Designing a minibinder for a Cof subfamily hydrolase

The target is a Cof subfamily hydrolase of the haloacid dehalogenase superfamily, from Oscillospiraceae: MKKIMFFDVDGTLIPEDGDHVVPESTFEALRLARKAGNLLFVNTGRTPVMVGEKIRSMGFDGFICGCGTYIECGGRELFYNRLSREFCLSVAETVRKYDGCPMYEHRGGIFSDPKTRRIEPVCGIHDSLGINGLSDNRTVYDDDFIFDKFVLSFDEKTDLEHLRPKIEEDFAWIERGETFAELVPKNCSKATGIDFVRERLGLERGQCYAIGDSLNDLPMFSAVGTSISMGNGEMLAPYADYVTDDIHADGLYKAMEHFGFFEE

The starting design is a minibinder of 76 residues: MTFKELFKKIQEAVDKYGSLEDKVKAVRALIEQYAADNGIKDVDIPDAQLEVIIRIVNSKNPDSAYFVLQILDEIL

The predicted pose of the binder on its target:
């Protein structure tokens, strides 16, 4: 029976502790699973432009990006949750009114709001992406401004008391740090992305596996028949059906071997 | 060298040196050593990229380490 594995990126495919090198056992596991006729999908909060060549060159069959806002298989778009330009402008106006510092993420680029741009880490990562050719002074005032999800940074000037409830009408608020959050349309998640792929490919839930390392992977665990926590995913482990070894101890390879991904 | 050790050394260099030029030189050396320690060869990091990292660190934001790590993941 054909199986499909959904992989988180950070802490699952790529170490987060200062070793930016994909383990050799991970490359081998992916190769063996493909040879056995199984399907391999990335499931990430990153938009397509932020999924770099390091990951794209590993031989995945498809990508669920932006927490389910964009889905591709075999290089072809299968799904895109396109927000209207009018809605995107309305959100941007609300964020500006309450002094949020946003980075709006679109499958094709990143947009800022120059009137509220002030919080260095978010401004810095936006500028870093521009150095790499992903943004070229793109702003909410551009004629093509639209976004799929966004990062919101905030400080003492930001009126979160009024901003957060308004944004939460249409977006899930995913806390990521002390001074920023990720905002994803409520109709999209890592779980809805898995549901879409399963239905499109005619697979049953029991054929679906997910592997991750952090609590932001909980949604995809709810969408599969078998959930797997990396050994480095200490907080995620109690919610998983299976806990494999640490990323540095061939954990991904061991999990895939355990569940028969190398068997035709 | 771990990323946590690298980040601390970058903070120290940013605090120690007064000129941007000296900060860039120090941070470049630190990141190149970090890359070498992790088996990453032939890094070529633009001064503009190092200046962005310096800005993030100099901001003293409690989430600065997260964002610097994201940048390094992209460029290394």
């Amino acid at each position: 029976m054909k199986k499909i594995m959904f992989f988180d990126v950070d802490g699952t495919l790529i170490p987060e502790d200062g070793d930016h090198v994909v383990p050799e056992s991970t490359f081998e596991a992916l190769r063996l699973a493909r040879k056995a006729g199984n399907l391999l999908f990335v499931n990430t909060g990153r938009t397509p432009v932020m999924v770099g060549e390091k990951i794209r060159s590993m031989g995945f069959d498809g990508f669920i990006c932006g927490c389910g806002t964009y889905i591709e298989c075999g290089g072809r778009e299968l799904f895109y949750n396109r927000l209207s330009r009018e809605f995107c402008l309305s959100v941007a106006e609300t964020v500006r009114k309450y002094d949020g510092c946003p980075m709006y993420e679109h499958r094709g680029g990143i947009f800022s709001d120059p009137k509220t741009r002030r919080i260095e880490p978010v401004c810095g990562i936006h500028d870093s992406l521009g150095i790499n050719g992903l943004s070229d002074n793109r702003t909410v005032y551009d004629d093509d401004f639209i976004f799929d999800k966004f990062v919101l940074s905030f400080d003492e000037k930001t009126d979160l008391e009024h901003l957060r409830p308004k944004i939460e009408e249409d977006f899930a608020w995913i806390e990521r740090g002390e001074t920023f959050a990720e905002l994803v349309p409520k109709n999209c998640s890592k779980a809805t992305g898995i549901d879409f792929v399963r239905e499109r490919l005619g697979l049953e839930r029991g054929q679906c596996y997910a592997i991750g390392d952090s609590l932001n992977d909980l949604p995809m665990f709810s969408a599969v028949g078998t959930s797997i926590s990396m050994g480095n995913g200490e907080m995620l482990a109690p919610y998983a059906d299976y806990v494999t070894d640490d990323i540095h101890a061939d954990g991904l390879y061991k999990a895939m071997e355990h569940f028969g991904f190398f068997e035709e | 060298m771990t990323f946590k050790e690298l980040f601390k050394k970058i903070q120290e260099a940013v605090d120690k040196y007064g000129s941007l030029e000296d900060k860039v030189k120090a941070v470049r050396a630190l990141i190149e050593q970090y890359a070498a320690d992790n088996g990453i060869k032939d890094v070529d990091i633009p001064d503009a990229q190092l200046e962005v990292i310096i800005r993030i660190v100099n901001s003293k934001n409690p989430d600065s380490a997260y964002f610097v790590l994201q940048i390094l993941d992209e460029i290394l």

The binder's third helix lies along a helical stretch of the target that includes Glu120, Pro121, Gly124 and Ser128. The binder loop that follows meets a target loop around Thr179, while the fourth helix reaches from the target's Phe180 and Ile125 to its His20 and Arg46. All structures and binding effects described here, however plausible, are computed predictions and have not been measured.

What happens when the starting design takes the changes R55K, F67Y and I71Y? They are predicted to diminish binding greatly. The binder's Arg55 originally forms salt bridges with target Glu120 and Asp127, while its Phe67 and Ile71 both rest against target Ile125. The tyrosines may fit poorly on this largely nonpolar surface, but the variant cannot be placed reliably, so its contacts are unknown.

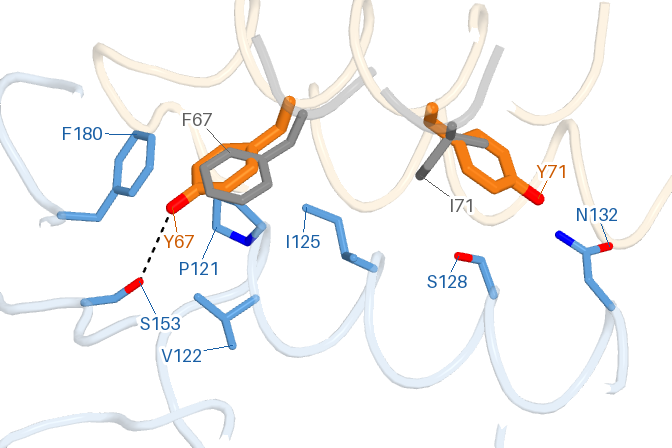
Binder changes F67Y and I71Y are shown near target Pro121, Ile125, Ser128 and Phe180, with old side chains gray, new ones orange and target residues blue. These views use one predicted model apiece and draw its polar contacts as dashes; the description keeps to bonds found in a majority of the models.

How does the starting design respond to S59N, Y66I and D73Q? Predicted binding diminishes sharply. Binder Asn59 still touches target Glu120, and binder Ile66 still touches target Phe180, but the tyrosine's hydrogen bond to target Arg176 is gone. Neutral Gln73 also gives up the aspartate's salt bridge with target Arg46. Losing these polar interactions without replacement may explain the result.

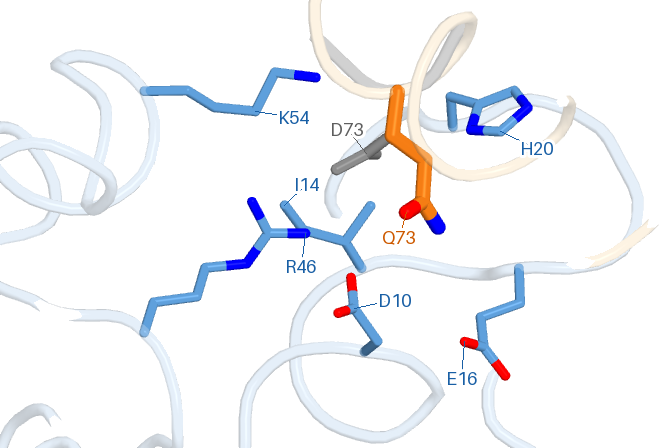
The binder's D73Q is shown among target Asp10, Glu16, His20 and Arg46.

What do N38F, R55W and Y66L do together? This design is predicted to diminish binding severely relative to the start, and its position on the target is uncertain. Binder Asn38 originally only grazes target Asp19 and Val21. The other changes offer likelier explanations, since tryptophan lacks the charge of binder Arg55 and leucine lacks the hydrogen-bonding hydroxyl of binder Tyr66.

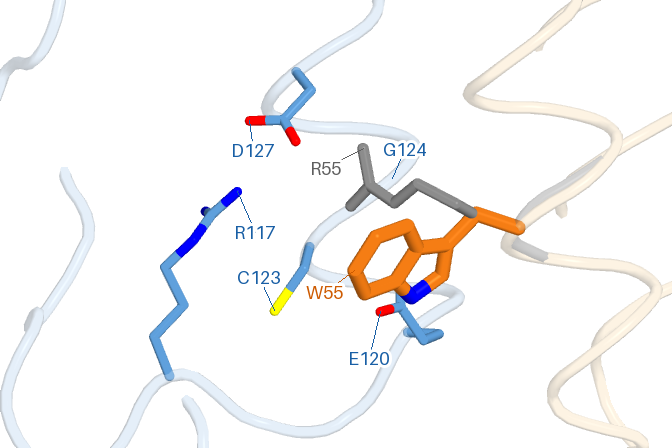
R55W is overlaid on the starting pose beside target Arg117, Glu120 and Asp127.

What about R55H, D63N and Q70L? The trio is expected to diminish binding greatly, and it yields no dependable model of the complex. In the starting design, binder Gln70 only brushes target Ile125, whereas binder Asp63 hydrogen-bonds to the backbone of target Glu178 and Thr179. Asparagine may disturb those bonds, and a mostly neutral histidine probably cannot sustain the salt bridges of binder Arg55.

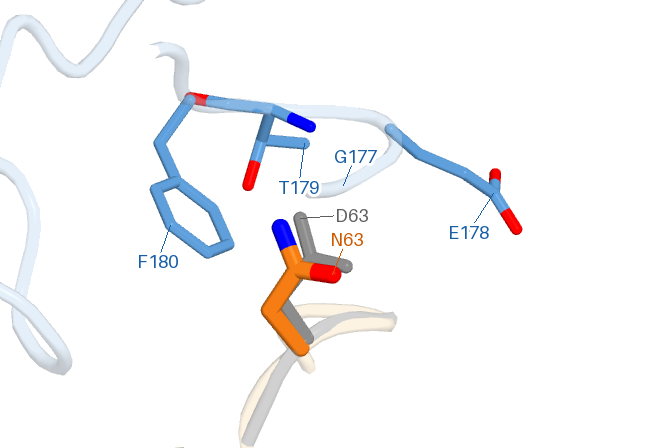
D63N is placed on the starting pose next to target Gly177, Glu178, Thr179 and Phe180.

What does D63Y do alone? This single change is predicted to diminish binding drastically. The binder's Asp63 nestles against target Gly177, Glu178 and Phe180, and a short carboxylate is well suited to accepting hydrogen bonds from a loop's backbone. Tyrosine is probably too bulky to take its place, although no trustworthy pose is available to check this.

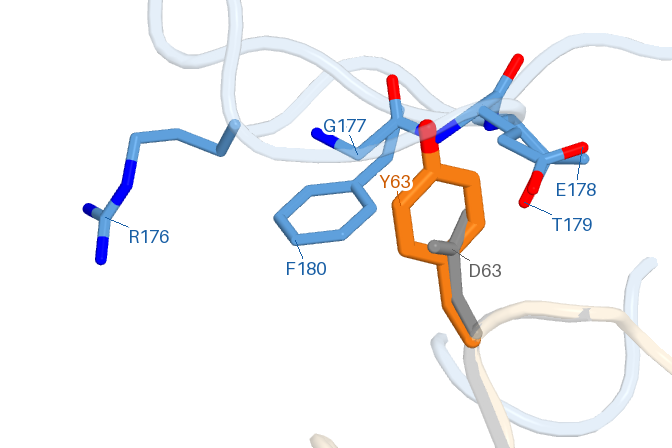
D63Y is superimposed on the starting pose along target residues Arg176 to Phe180.

And S59H alone? Modelled binding diminishes greatly here too. The binder's Ser59 sits at the end of the third helix against target Glu120. A histidine ring may crowd that close approach, but the variant's placement is unresolved, so this remains an inference.

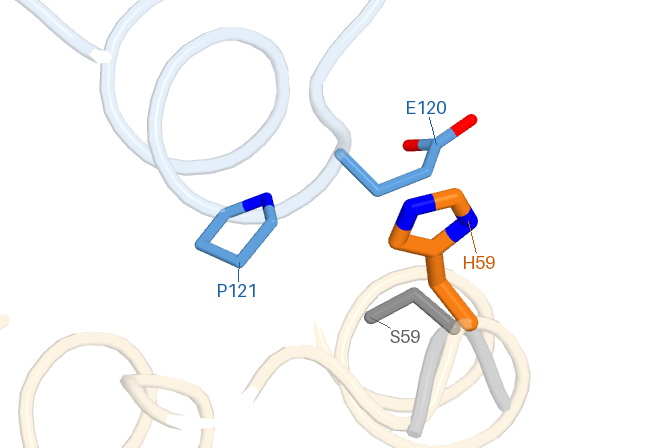
S59H is laid onto the starting pose by target Glu120 and Pro121.

How does a design with N38H, R55N and Y66E fare? These changes are predicted to diminish binding steeply, leaving no clear bound arrangement. Asparagine removes the positive charge that binder Arg55 offers to target Glu120 and Asp127, and glutamate removes the ring that binder Tyr66 lays on target Phe180. Either loss could matter, and the effect of N38H cannot be separated from them.

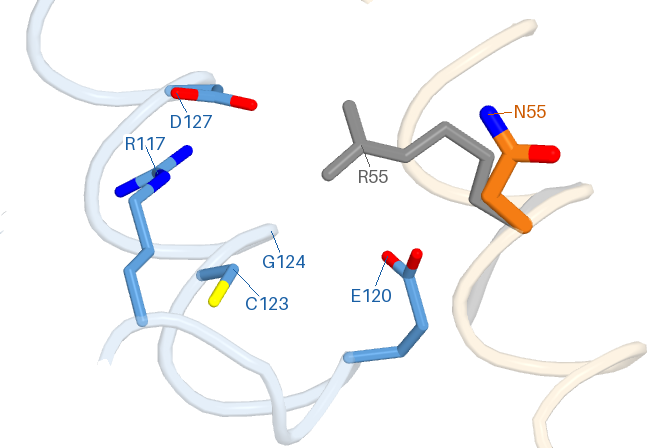
R55N is set into the starting pose near target Arg117, Glu120 and Asp127.

What follows from A36E, V52I and L69M? Predicted binding is essentially unchanged, so the starting design stays. Binder position 36 has no lasting target contact before or after. Ile52 keeps valine's contact with target Gly124 and extends to target Asp127 and Ser128, while Met69 loses most of leucine's packing on target Glu16 and His20. Binder Ala48 and Glu74 also lose contacts, so gains and losses may cancel.

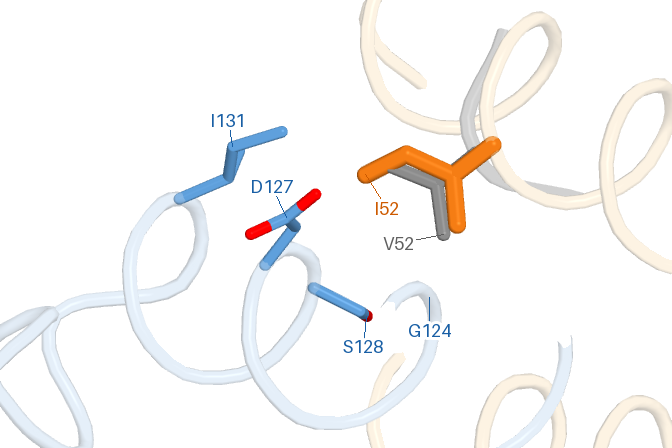
The binder's V52I is shown with target Gly124, Asp127, Ser128 and Ile131.

What is the effect of K41E, L69N and Q70R? They are predicted to boost binding, and all three are carried forward in the best design so far. Where binder Leu69 simply packed, Asn69 hydrogen-bonds to the target's His20 and Glu16 backbone, plausibly a better match for this polar loop. Binder position 41 stays out of steady contact, and Arg70 approaches the like-charged target Arg46. The new hydrogen bonds are a reasonable explanation, but no change is tested alone.

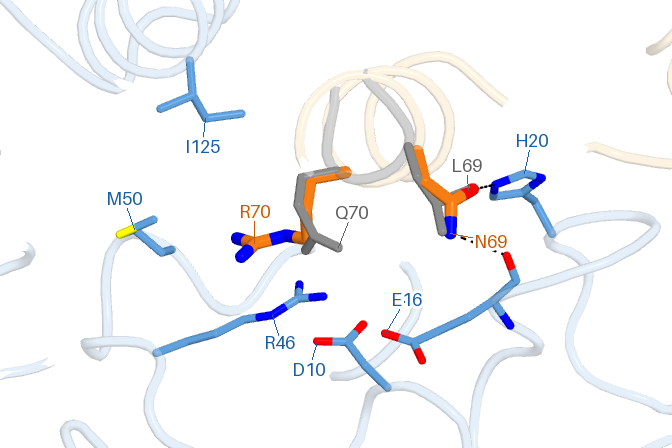
Binder changes L69N and Q70R appear with target Asp10, Glu16, His20 and Arg46.

How does this new design take V52S, N69Y and D73Y? The combination is predicted to diminish binding greatly. Binder Ser52 still meets target Gly124. Tyr69 trades asparagine's hydrogen bonds for packing and a bond to target Asp10. Tyr73 bonds to the backbone of target Val51 but forfeits the salt bridges that aspartate now makes with target Arg46 and Lys54. The new contacts apparently fail to repay those lost.

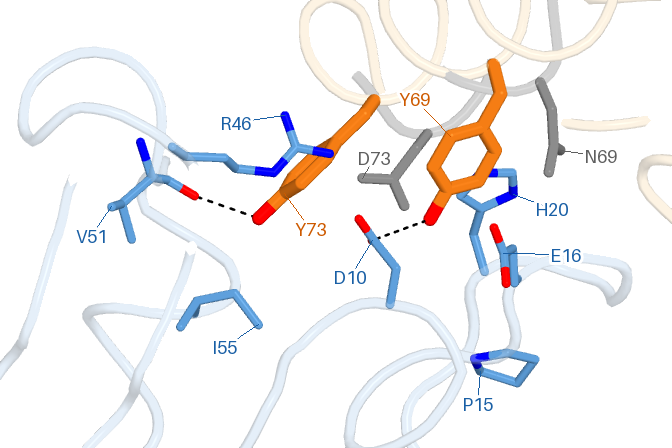
Binder changes D73Y and N69Y are drawn among target Asp10, Glu16, His20, Arg46 and Val51.

What if the changes are F3P, Q49R and L72V? Expected binding diminishes sharply. Binder Phe3 and Leu72 both lie against target His20, and neither replacement does, with Pro3 instead touching target Glu16 through Gly18. Arg49 keeps glutamine's hydrogen bond to target Ser128. Binder Asn69 loses its hydrogen bonds, which suggests that the fit around this target loop is disturbed.

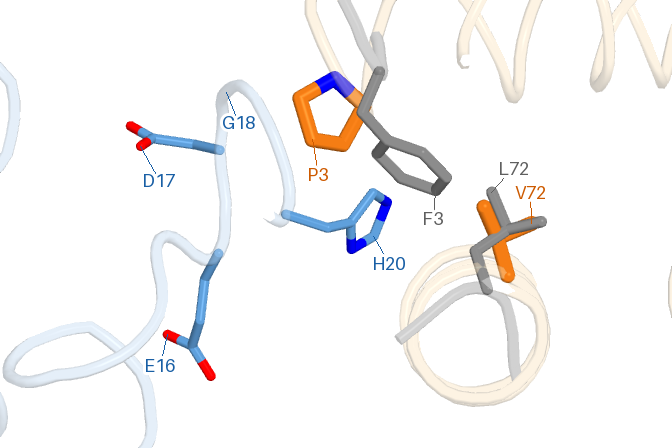
Binder changes F3P and L72V are shown beside target Glu16, Asp17, Gly18 and His20.

What does E74F do by itself? It is predicted to boost binding and joins the best design so far. In the binder's fourth helix, Glu74 formed a salt bridge with target Arg46, whereas Phe74 settles against target Ile125, Leu129 and Leu134. Covering these hydrophobic side chains is probably worth more than the charge pair. Elsewhere, binder Gln49 gains a hydrogen bond to target Asn132, and binder Arg70 gains a salt bridge with target Asp10.

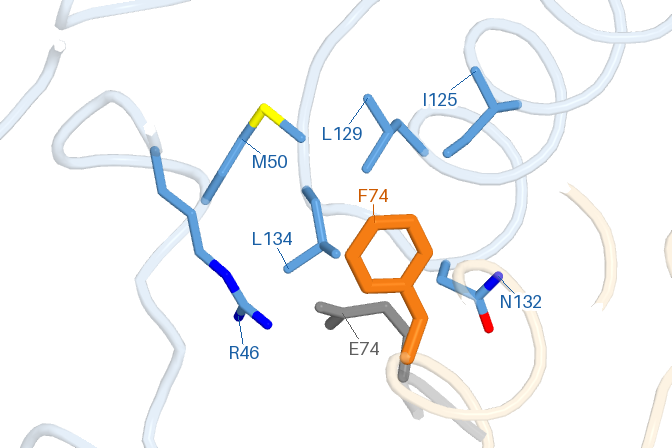
The binder's E74F appears with target Arg46, Ile125, Leu129 and Leu134.

Where do A48F, D73Q and F74W lead from there? They are predicted to diminish binding. Binder position 48 shifts its contact from target Ile131 to Asp127, and Gln73 touches target His20 in place of aspartate's salt bridges. Of the target patch beneath binder Phe74, tryptophan retains only Leu129. A larger ring need not cover more of a patch, though its share of this result is unknown.

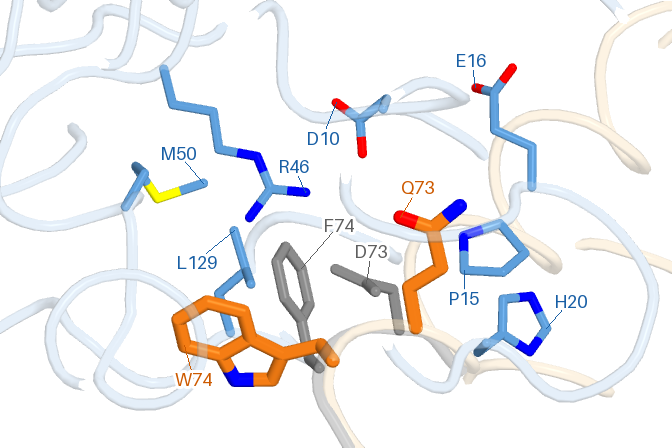
Binder changes D73Q and F74W are shown near target His20, Arg46, Met50 and Leu129.

How does N61Y compare with the best design so far? It diminishes predicted binding. In the binder's loop, Tyr61 preserves asparagine's contacts with target Pro121 and Thr179, adds target Ile119, and bonds to the backbone of target Phe154 and Thr179. Its neighbor Pro62 loses touch with target Glu178. The ring might strain the loop, but the contacts alone do not explain the decline.

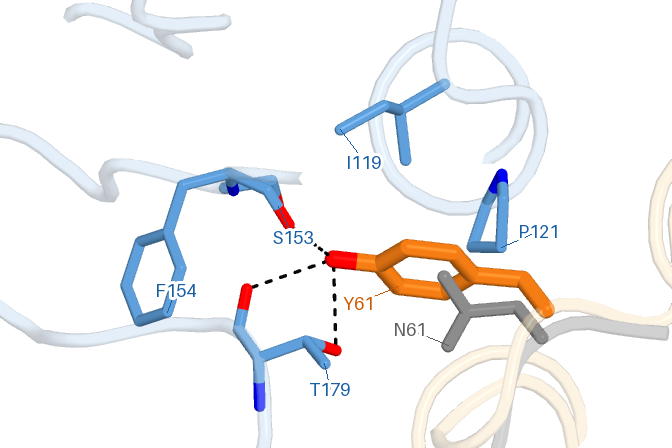
The binder's N61Y is drawn with target Ile119, Pro121, Phe154 and Thr179.

What comes of I56Q? Binding is predicted to diminish. Ile56, in the binder's third helix, fits against target Pro121 and Gly124. Glutamine still touches the proline and hydrogen-bonds to its backbone, but leaves the glycine. A branched hydrophobic side chain probably suits this surface better than an amide that must shed water to sit there.

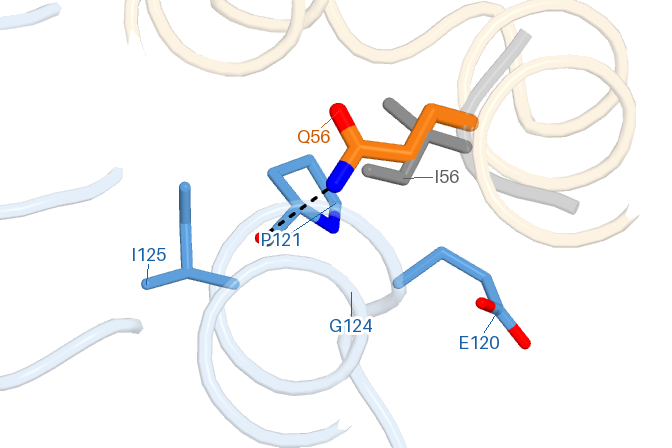
The binder's I56Q appears alongside target Glu120, Pro121, Gly124 and Ile125.

What happens with N38K, R70Q and D73W? Modelled binding holds about level, and the changes are not kept. Binder Lys38 turns a contact with target Asp19 into a salt bridge. Gln70 loses the bridge to target Asp10 but hydrogen-bonds to target Arg46, and Trp73 exchanges its bridges for packing on target Ile14, Pro15, His20 and Lys54. The charges at binder positions 70 and 73 thus seem replaceable when other contacts compensate.

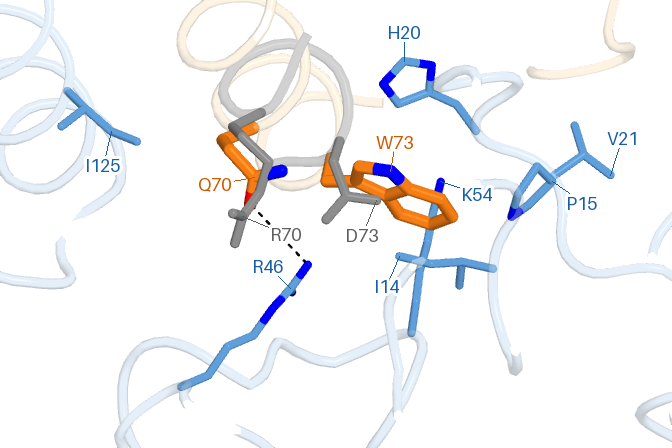
Binder changes D73W and R70Q are shown among target Ile14, Pro15, His20, Arg46 and Lys54.

How do I40L, Q49H and S64L affect the design? They are predicted to diminish binding greatly. Binder Leu40 still meets target Val21, and His49 retains glutamine's hydrogen bonds to target Ser128 and Asn132. Leu64 lacks serine's faint contact with target Pro121. These small differences explain little, but binder Phe74 also leaves target Ile125 and Leu134 for Met50, which may signal a shifted fit.

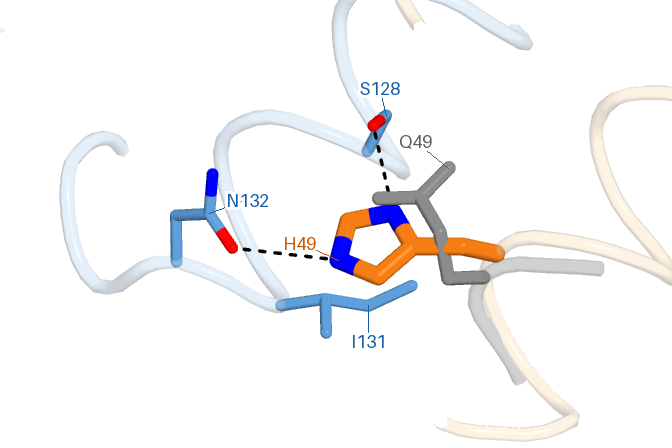
The binder's Q49H is drawn beside target Ser128, Ile131 and Asn132.

What results from D63S, F67Y and L72M? Together they diminish predicted binding. Binder Met72 keeps leucine's contact with target His20, while Tyr67 gains target Val122 and loses Phe180. Ser63 makes none of aspartate's hydrogen bonds, and binder Asn61 loses its own bond to target Thr179. A loosened grip on that target loop is a plausible cause, consistent with the other replacements of binder Asp63.

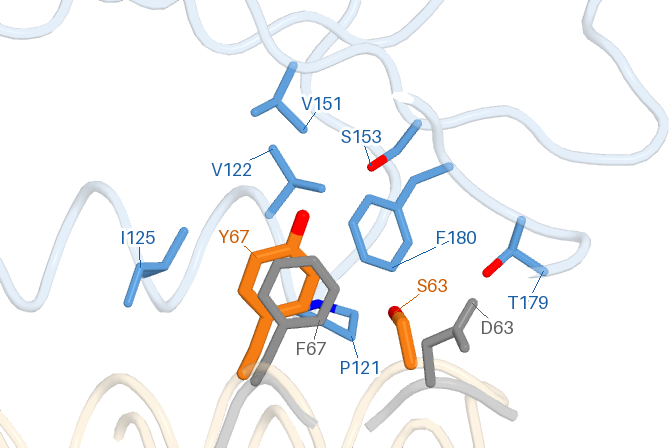
Binder changes F67Y and D63S appear with target Pro121, Val122, Ile125, Thr179 and Phe180.

The best design overall carries K41E, L69N, Q70R and E74F, which together are predicted to boost binding greatly over the start, with a confidently modelled interface: MTFKELFKKIQEAVDKYGSLEDKVKAVRALIEQYAADNGIEDVDIPDAQLEVIIRIVNSKNPDSAYFVNRILDFIL

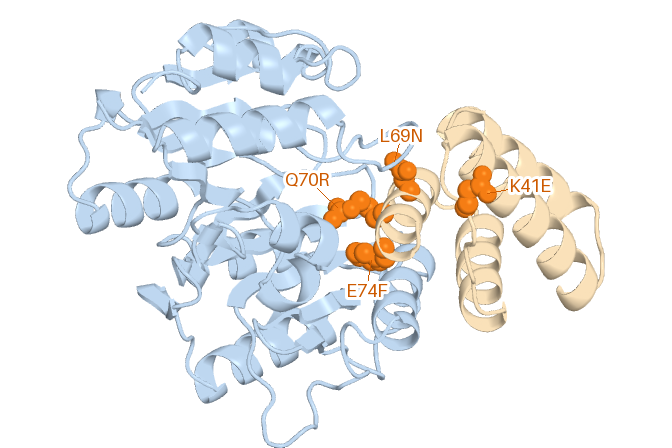
The whole final complex shows the target in pale blue and the binder in pale orange, with side chains that differ from the start as orange spheres.

The predictions favor a binder that covers the target's nonpolar surface, with Ile56 against target Pro121 and Gly124, Phe67 and Ile71 around target Ile125, and Phe74 on target Ile125, Leu129 and Leu134. Single changes support the choices at binder positions 56 and 74, while those at 67 and 71 rest on contacts and combined changes.

Around this surface, they favor well-matched polar groups. The binder's compact Asn61 and Asp63 hold the target loop at Thr179, and its small Ser59 fits beside target Glu120. With less direct evidence, they favor binder Arg55 for target Glu120 and Asp127, binder Tyr66 for target Arg176 and Phe180, and binder Asn69 for target Glu16 and His20.

The predictions argue against bulky rings at binder positions 59, 61 and 63, against an amide at 56, and against removing salt bridges without a compensating contact. Binder positions 70 and 73 appear to allow more than one solution, provided that new packing or polar bonds replace what is lost.